The target is a response regulator of citrate/malate metabolism from an unclassified Variovorax, possibly a single domain of the protein.

Target sequence: MPLITFVAEDSEIVLDALIQALERLVQARVIGTATTAADSIAWLVANAEEWDLAVIDLYLNQGTGLEILTAVAERLPWQRVAILAIDPADPVRETCLSLGANAVFDKSTQLESFIEFCGRAGKSASTL

Starting antibody Fv, numbered sequentially along each chain (H: marks heavy-chain residues, L: light-chain residues, and target residues have no prefix): VH: QVQLVESGGGLIQPGGSLRLSCAASGFTFSKYLMSWVRQAPGKGLEWVSVITNKDITRYADSVKGRFTISRDNSKNTLYLQMNSLRAEDTAVYYCARVMSPSGYFDYWGQGTLVTVSS VL: QSALTQPPSASGSPGQSVTISCTGTSSDFGDDEYVSWYQQHPGKAPKLMIYEDSKRPSGVPDRFSGSKSGNTASLTVSGLQAEDEADYYCSSASFRLRAYVFGGGTKLTVL

Predicted structure:
Amino acid sequence: MPLITFVAEDSEIVLDALIQALERLVQARVIGTATTAADSIAWLVANAEEWDLAVIDLYLNQGTGLEILTAVAERLPWQRVAILAIDPADPVRETCLSLGANAVFDKSTQLESFIEFCGRAGKSASTL
Amino acid sequence: QVQLVESGGGLIQPGGSLRLSCAASGFTFSKYLMSWVRQAPGKGLEWVSVITNKDITRYADSVKGRFTISRDNSKNTLYLQMNSLRAEDTAVYYCARVMSPSGYFDYWGQGTLVTVSS
Amino acid sequence: QSALTQPPSASGSPGQSVTISCTGTSSDFGDDEYVSWYQQHPGKAPKLMIYEDSKRPSGVPDRFSGSKSGNTASLTVSGLQAEDEADYYCSSASFRLRAYVFGGGTKLTVL
Repeated sequence: MPLITFVAEDSEIVLDALIQALERLVQARVIGTATTAADSIAWLVANAEEWDLAVIDLYLNQGTGLEILTAVAERLPWQRVAILAIDPADPVRETCLSLGANAVFDKSTQLESFIEFCGRAGKSASTL
Repeated sequence: QVQLVESGGGLIQPGGSLRLSCAASGFTFSKYLMSWVRQAPGKGLEWVSVITNKDITRYADSVKGRFTISRDNSKNTLYLQMNSLRAEDTAVYYCARVMSPSGYFDYWGQGTLVTVSS
Repeated sequence: QSALTQPPSASGSPGQSVTISCTGTSSDFGDDEYVSWYQQHPGKAPKLMIYEDSKRPSGVPDRFSGSKSGNTASLTVSGLQAEDEADYYCSSASFRLRAYVFGGGTKLTVL
């Protein structure tokens, strides 16, 4: 069963790379994308019964991933939210987690950990 | 102080129906996920159903199609409609508050007994 | 059989430590699949003892501790007291099953 996935990312190049990684390595199905916090919230709330995973860039064209986190804080526990950021400092990481993110990953250095998180196959992460 | 009080349990024949209620107080009920968890006599805990604050529901496979969870936020009350009852549904039914997103049960009621027997 | 495996019983003498295990399948207990632990005395409702693998709610003594490594979670009760005699259940929200799951329970006896 594919992991029904939403991605919030304002860079077309990064978005294409994320979709390829998710669909090839995790067997995810990306069914929605947005470039702003407002559009992300609208999509995630409208599709609250459908998505399994939200992959959210912390900094977007308009708004932040913190706004998105707040809007989806009260969800089923198997609805996972991952925050991606470049070089997330500890205060930023702790804020994201306190607002309900399941995990925070550095976009440039933690791709393998991100894929393991998405796949729930932690013992197979060595094969990526 | 958080309180959860279940009611509506009793003796019923197989194929019968019961509706359980859970009266909540001491917190803003409409902001929390709520769950039913049951325990057959002498057995372990079994999750039954969960409802979000936006009425999204999920059920254990053993009760799908027979049980319906619902809530009335204006009355601070959680419900479980149980239809087509079977002997294996005999249990103490607990109402529990669910903390999101990690998913744990931080407050529990004392339970109400449902006995399904001829 | 429950999705989480616990030993059916454990025992210790007053003042000692006991560790109760909770084992999932090889695909369980990823970093985001938190484990919680519940204590239940006979005839009583369960009480939350540990959440998010290792955190204690207010009012739970620090002699209760939790940990998780790989697909195994552990509850350790140190400085055992007679009142610790109860059933203990682990629980997780399973992403694979899209369900909450409980272990089968462990009866802790204080000798």

Every statement about binding here is inferred from predicted structures, and nothing has been measured.

The first variant makes the edit L:F95L in CDR-L3, which is predicted to boost binding. The original phenylalanine rests against the target's Leu3, Trp78, Arg80 and Arg120. Leucine keeps Trp78 and Arg80 but trades the other partners for Asp52 and Ala121. A smaller, branched side chain may fit this spot more easily than a flat ring. The surroundings adjust too: L:Glu33 takes over the salt bridge to Arg80 from L:Asp32, L:Arg96 reaches Thr127, and H:Ile56 meets Leu76. This variant becomes the best design so far.

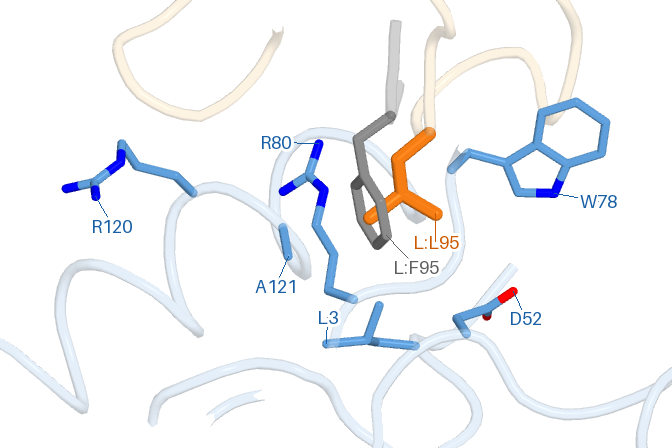
The edit L:F95L, with the old side chain in gray, the new one in orange, and the target's Leu3, Asp52, Trp78, Arg80, Arg120 and Ala121 in blue. Each close-up shows one of several predicted models, with close polar atoms joined by dashes; the text counts only contacts that most of the models share.

The edit H:G103I, in CDR-H3, ranks far worse than the best design so far. The glycine only grazes the target's Pro77, and with isoleucine in its place the complex can no longer be modelled with confidence, so there are no new contacts to interpret. Glycine takes up little room and allows backbone angles that a beta-branched residue resists, and either property could matter here. The glycine stays.

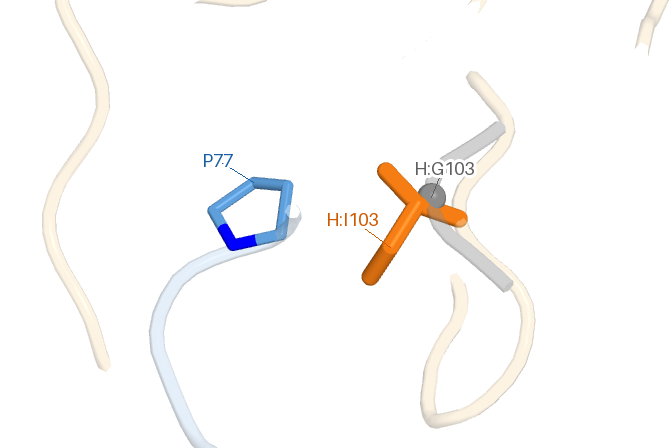
The edit H:G103I beside the target's Pro77.

Next, H:I56V in CDR-H2 and L:D31E in CDR-L1 are made together, and the pair is expected to enhance affinity. Valine covers the same target residues as isoleucine, namely Ala48, Glu49 and Leu76. L:Asp31 has no lasting contact with the target, whereas glutamate, longer by one methylene, lies against Arg120 and forms a salt bridge with it. In CDR-H3, H:Ser100 gains a hydrogen bond to the backbone of Ala73, and H:Pro101 settles against Arg75. The new charge pair is an appealing explanation, but neither edit is tested alone, so the credit cannot be assigned. Both are carried forward.

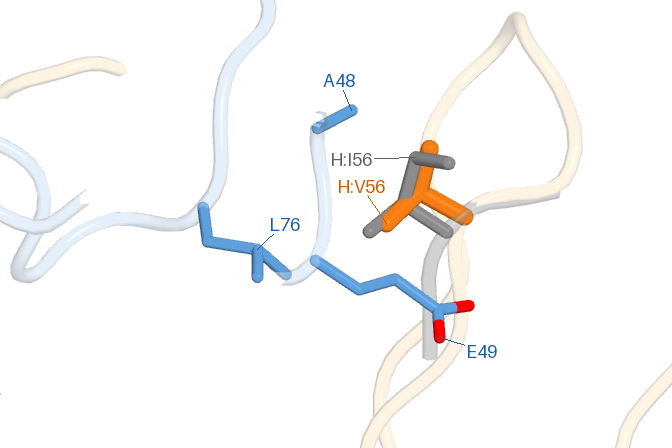
The edit H:I56V with the target's Ala48, Glu49 and Leu76.

In CDR-L3, L:A93M is computed to be unfavorable. Alanine already sits against the target's Pro77, and the longer methionine finds no further partner. Elsewhere, H:Leu33 gains Pro77 and the backbone of L:Ser27 hydrogen-bonds to Ser124, but L:Leu95 lets go of Arg80 and L:Arg96 of Ser124. The added bulk seems to nudge the rest of CDR-L3 out of place, and alanine is retained.

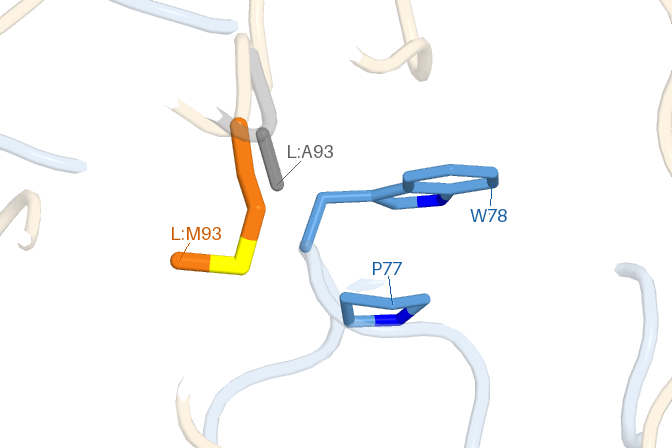
The edit L:A93M near the target's Pro77 and Trp78.

One position along, L:S94K is predicted to diminish binding sharply. Serine and lysine alike make only glancing contact with the target's Trp78, so the new charge finds nothing to pair with. L:Asp32 picks up a backbone hydrogen bond with Arg80, while L:Leu95 loses its contact with that arginine. These modest changes do not account for so large a drop, though serine may help to shape the loop. The edit is discarded.

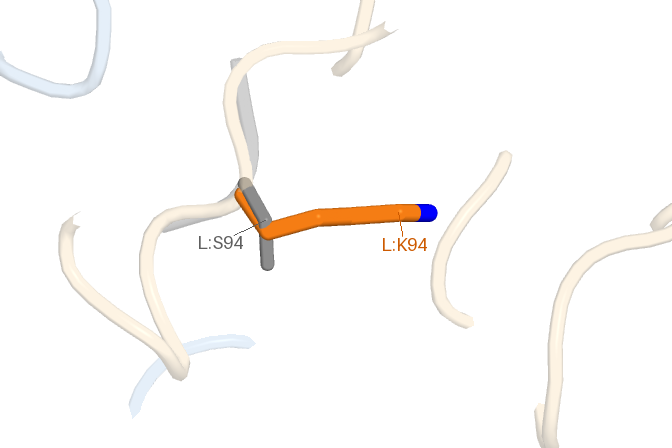
The edit L:S94K, with no target residue close enough to be drawn.

The variant with H:N53R in CDR-H2 ranks worse. Asparagine lies against the target's Glu74, and arginine keeps that contact while adding a salt bridge, so the contacts alone do not explain the result. In general, a charge pair at a protein surface has to pay for shedding water and for immobilizing a long side chain, and it may not recover that cost here. The best design so far keeps its asparagine.

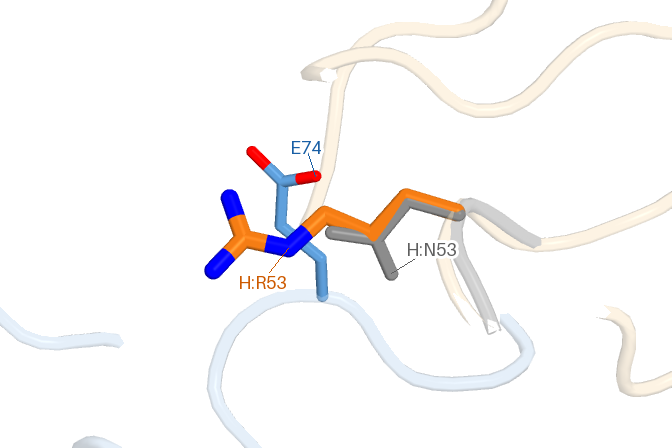
The edit H:N53R next to the target's Glu74.

Back in CDR-L3, L:Y100F is predicted to be beneficial. In the best design so far, the tyrosine only brushes the target's Trp78, whereas phenylalanine nestles against both Pro77 and Trp78. The two side chains differ by just a hydroxyl, and removing it plausibly lets the ring sit more comfortably on this largely nonpolar surface. In addition, L:Asp32 recovers its salt bridge with Arg80, and the backbone of L:Ser27 hydrogen-bonds to Ser124. This variant is now the best design so far.

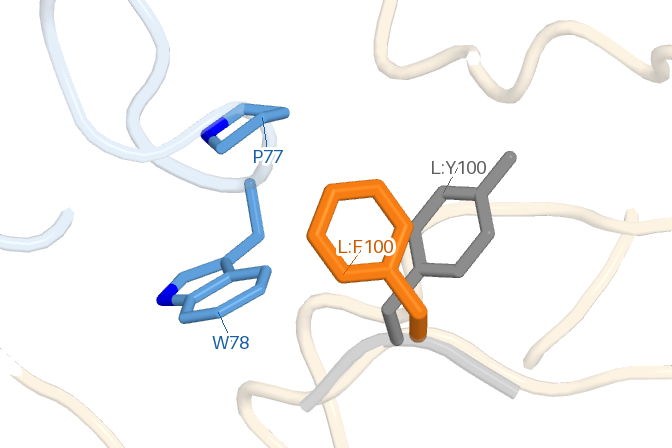
The edit L:Y100F with the target's Pro77 and Trp78.

At the neighboring position, L:A99P is computed to be strongly unfavorable. Proline presses on the target's Trp78, which alanine scarcely reaches, but the binder as a whole shifts on the target. H:Leu33 moves from Glu74 to Leu76 and Trp78, and H:Val50 also comes onto Trp78. Meanwhile H:Asn53 loses Glu74 and H:Val56 loses Ala48. The position may not tolerate a residue that is bulkier than alanine or that alters the loop's backbone, and proline can do both. It is not adopted.

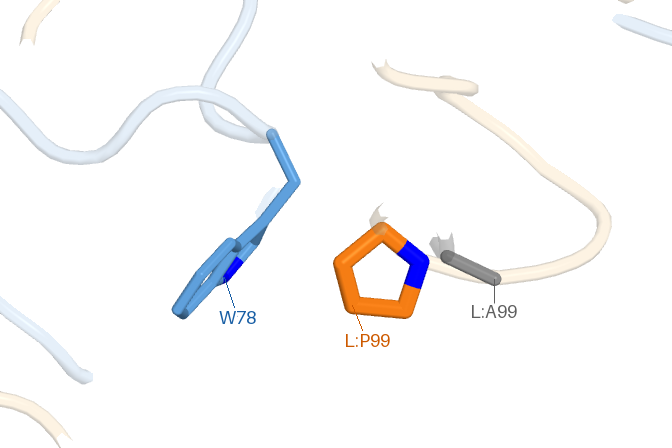
The edit L:A99P near the target's Trp78, with the old binder laid onto the new pose.

The edit L:L95H is expected to reduce affinity. By now, the leucine in CDR-L3 touches the target's Asp52, Trp78, Arg80, Ala121 and Ser124. Histidine holds on to only Trp78 and Arg80, and the hydrogen bond from L:Ser27 to Ser124 also disappears. Both rings tried here, phenylalanine and histidine, fare worse than leucine, which suggests that the site prefers a branched aliphatic shape. Leucine remains.

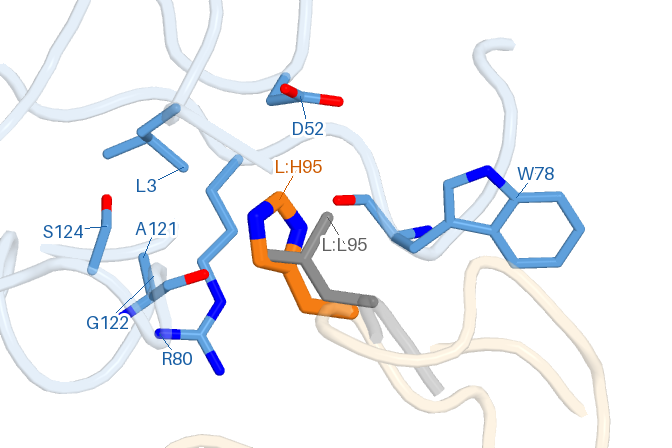
The edit L:L95H among target residues including Asp52, Trp78, Arg80, Ala121 and Ser124.

Two CDR-H2 edits, H:V50I and H:T52I, are together predicted to be deleterious. H:Val50 is only marginally in contact with the target's Leu76 and Trp78, and its replacement reaches Pro77. At position 52, isoleucine keeps threonine's contact with Leu76 and adds Arg75. New hydrogen bonds also join H:Thr57 to Glu49 and the backbone of L:Arg96 to that of Ser124. However, H:Asn53 loses Glu74, H:Arg58 loses Leu76, and H:Ser100 loses its hydrogen bond to the backbone of Ala73. The larger side chains may displace contacts that are worth more than the ones they add. Neither edit can be blamed individually, and neither is kept.

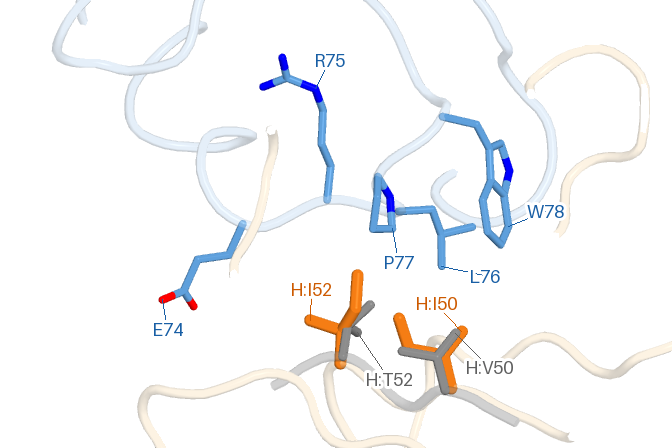
The edits H:V50I and H:T52I along the target's loop from Glu74 to Trp78.

With L:A99F in CDR-L3, the variant ranks much worse. Despite its size, phenylalanine makes no more than alanine's faint contact with the target's Trp78. H:Val56 and H:Arg58 both come away from Leu76, and L:Ser27 loses its hydrogen bond to Ser124. As with proline, the losses appear far from the edit, which suggests that a small residue here helps both chains sit properly on the target. Alanine stays in place.

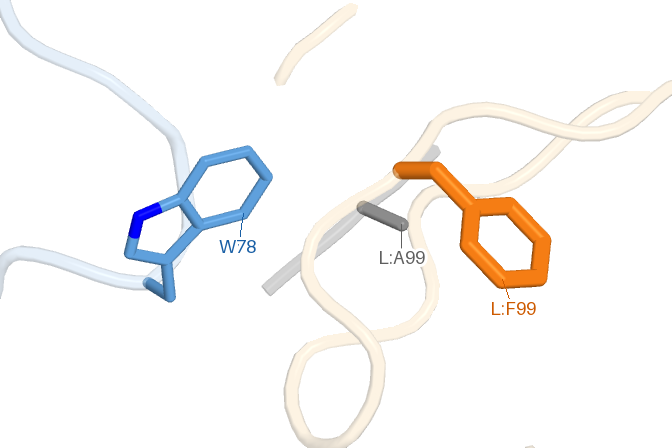
The edit L:A99F near the target's Trp78.

The CDR-H3 edit H:F105R is predicted to be neutral. Neither phenylalanine nor arginine makes a persistent contact with the target, which probably explains why such a drastic change in chemistry matters so little. A neutral outcome for binding says nothing about the stability of the antibody itself. The best design so far is unchanged.

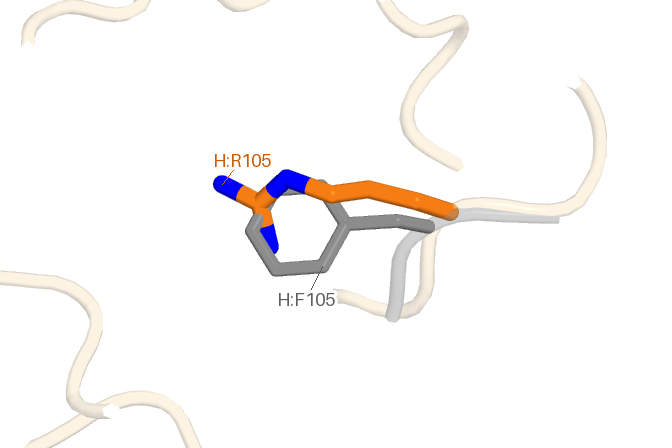
The edit H:F105R, which has no target residue near enough to be shown.

Combining L:R96H and L:R98S in CDR-L3 is predicted to diminish binding. Histidine keeps the contact that L:Arg96 makes with the target's Ser124, and it also touches Ser126 and hydrogen-bonds to its backbone. Serine at position 98 still meets Trp78 but cannot replace the arginine's salt bridge to Asp52. CDR-L1 loosens as well: L:Ser27 loses its hydrogen bond to Ser124, L:Glu31 no longer lies against Arg120, and L:Asp32 loses its salt bridge with Arg80. The missing charge pairs are a plausible cause, although the two edits cannot be separated. Both arginines are retained.

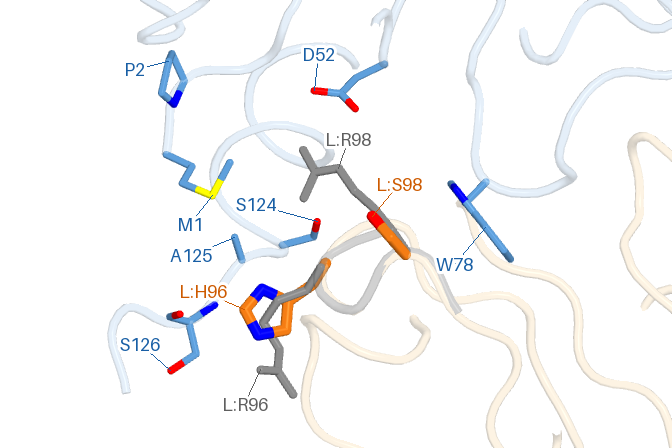
The edits L:R96H and L:R98S with target residues including Asp52, Trp78, Ser124 and Ser126.

The edit H:G103M, in CDR-H3, is computed to be unfavorable. Methionine reaches the target's Arg75 and Pro77, where glycine only skims Pro77. In exchange, H:Ser100 loses its hydrogen bonds to the backbones of Ala73 and Arg75, and H:Pro101 leaves Arg75. Together with the isoleucine result, this suggests that a large side chain here keeps CDR-H3 from lying close to the target, with flexible methionine the less disruptive of the two. Glycine is kept.

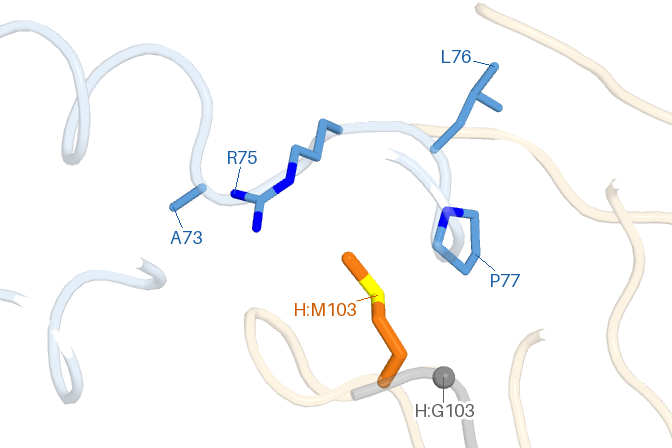
The edit H:G103M beside the target's Ala73, Arg75, Leu76 and Pro77.

The best design overall carries L:F95L, H:I56V, L:D31E and L:Y100F. It ranks far better than the starting design, and its interface is predicted with confidence.

Final sequence: VH: QVQLVESGGGLIQPGGSLRLSCAASGFTFSKYLMSWVRQAPGKGLEWVSVITNKDVTRYADSVKGRFTISRDNSKNTLYLQMNSLRAEDTAVYYCARVMSPSGYFDYWGQGTLVTVSS VL: QSALTQPPSASGSPGQSVTISCTGTSSDFGEDEYVSWYQQHPGKAPKLMIYEDSKRPSGVPDRFSGSKSGNTASLTVSGLQAEDEADYYCSSASLRLRAFVFGGGTKLTVL

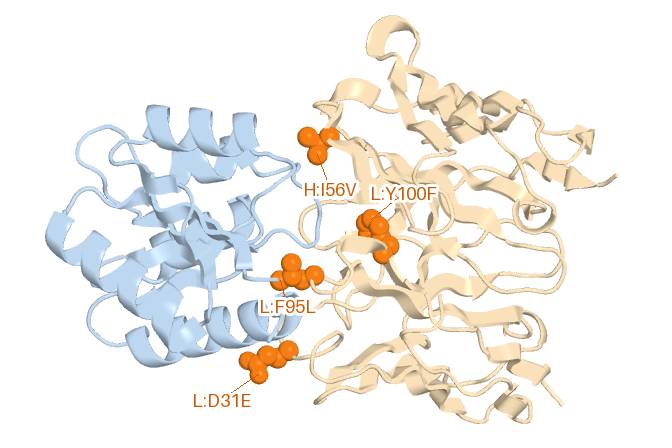
The whole final complex, with the target in pale blue, the binder in pale orange, and the side chains that differ from the start as orange spheres.

The predictions favor a binder that fits closely around the target's loop from Glu74 to Trp78, using nonpolar side chains of the right size. Pro77 and Trp78 are best met by phenylalanine at L:100, with a small alanine at L:93 against Pro77. Leucine at L:95 spans the surface from Trp78 and Arg80 to Ala121 and Ser124. In the heavy chain, H:Thr52, H:Val56 and H:Arg58 cover Leu76, H:Asn53 suits Glu74, and H:Ser100 hydrogen-bonds to the backbone of Ala73 and Arg75, with H:Pro101 packed alongside.

Around this center, the best-ranked design matches the target's charges. The acidic L:Glu31, L:Asp32 and L:Glu33 face Arg120 and Arg80, and L:Arg98 pairs with Asp52.

The predictions disfavor larger residues at H:103, L:93, L:94 and L:99, a ring at L:95, arginine at H:53, paired isoleucines at H:50 and H:52, and the joint replacement of L:Arg96 and L:Arg98. Small residues that hardly touch the target appear to matter for the fit, and a new contact is a poor bargain when it displaces the ones around it.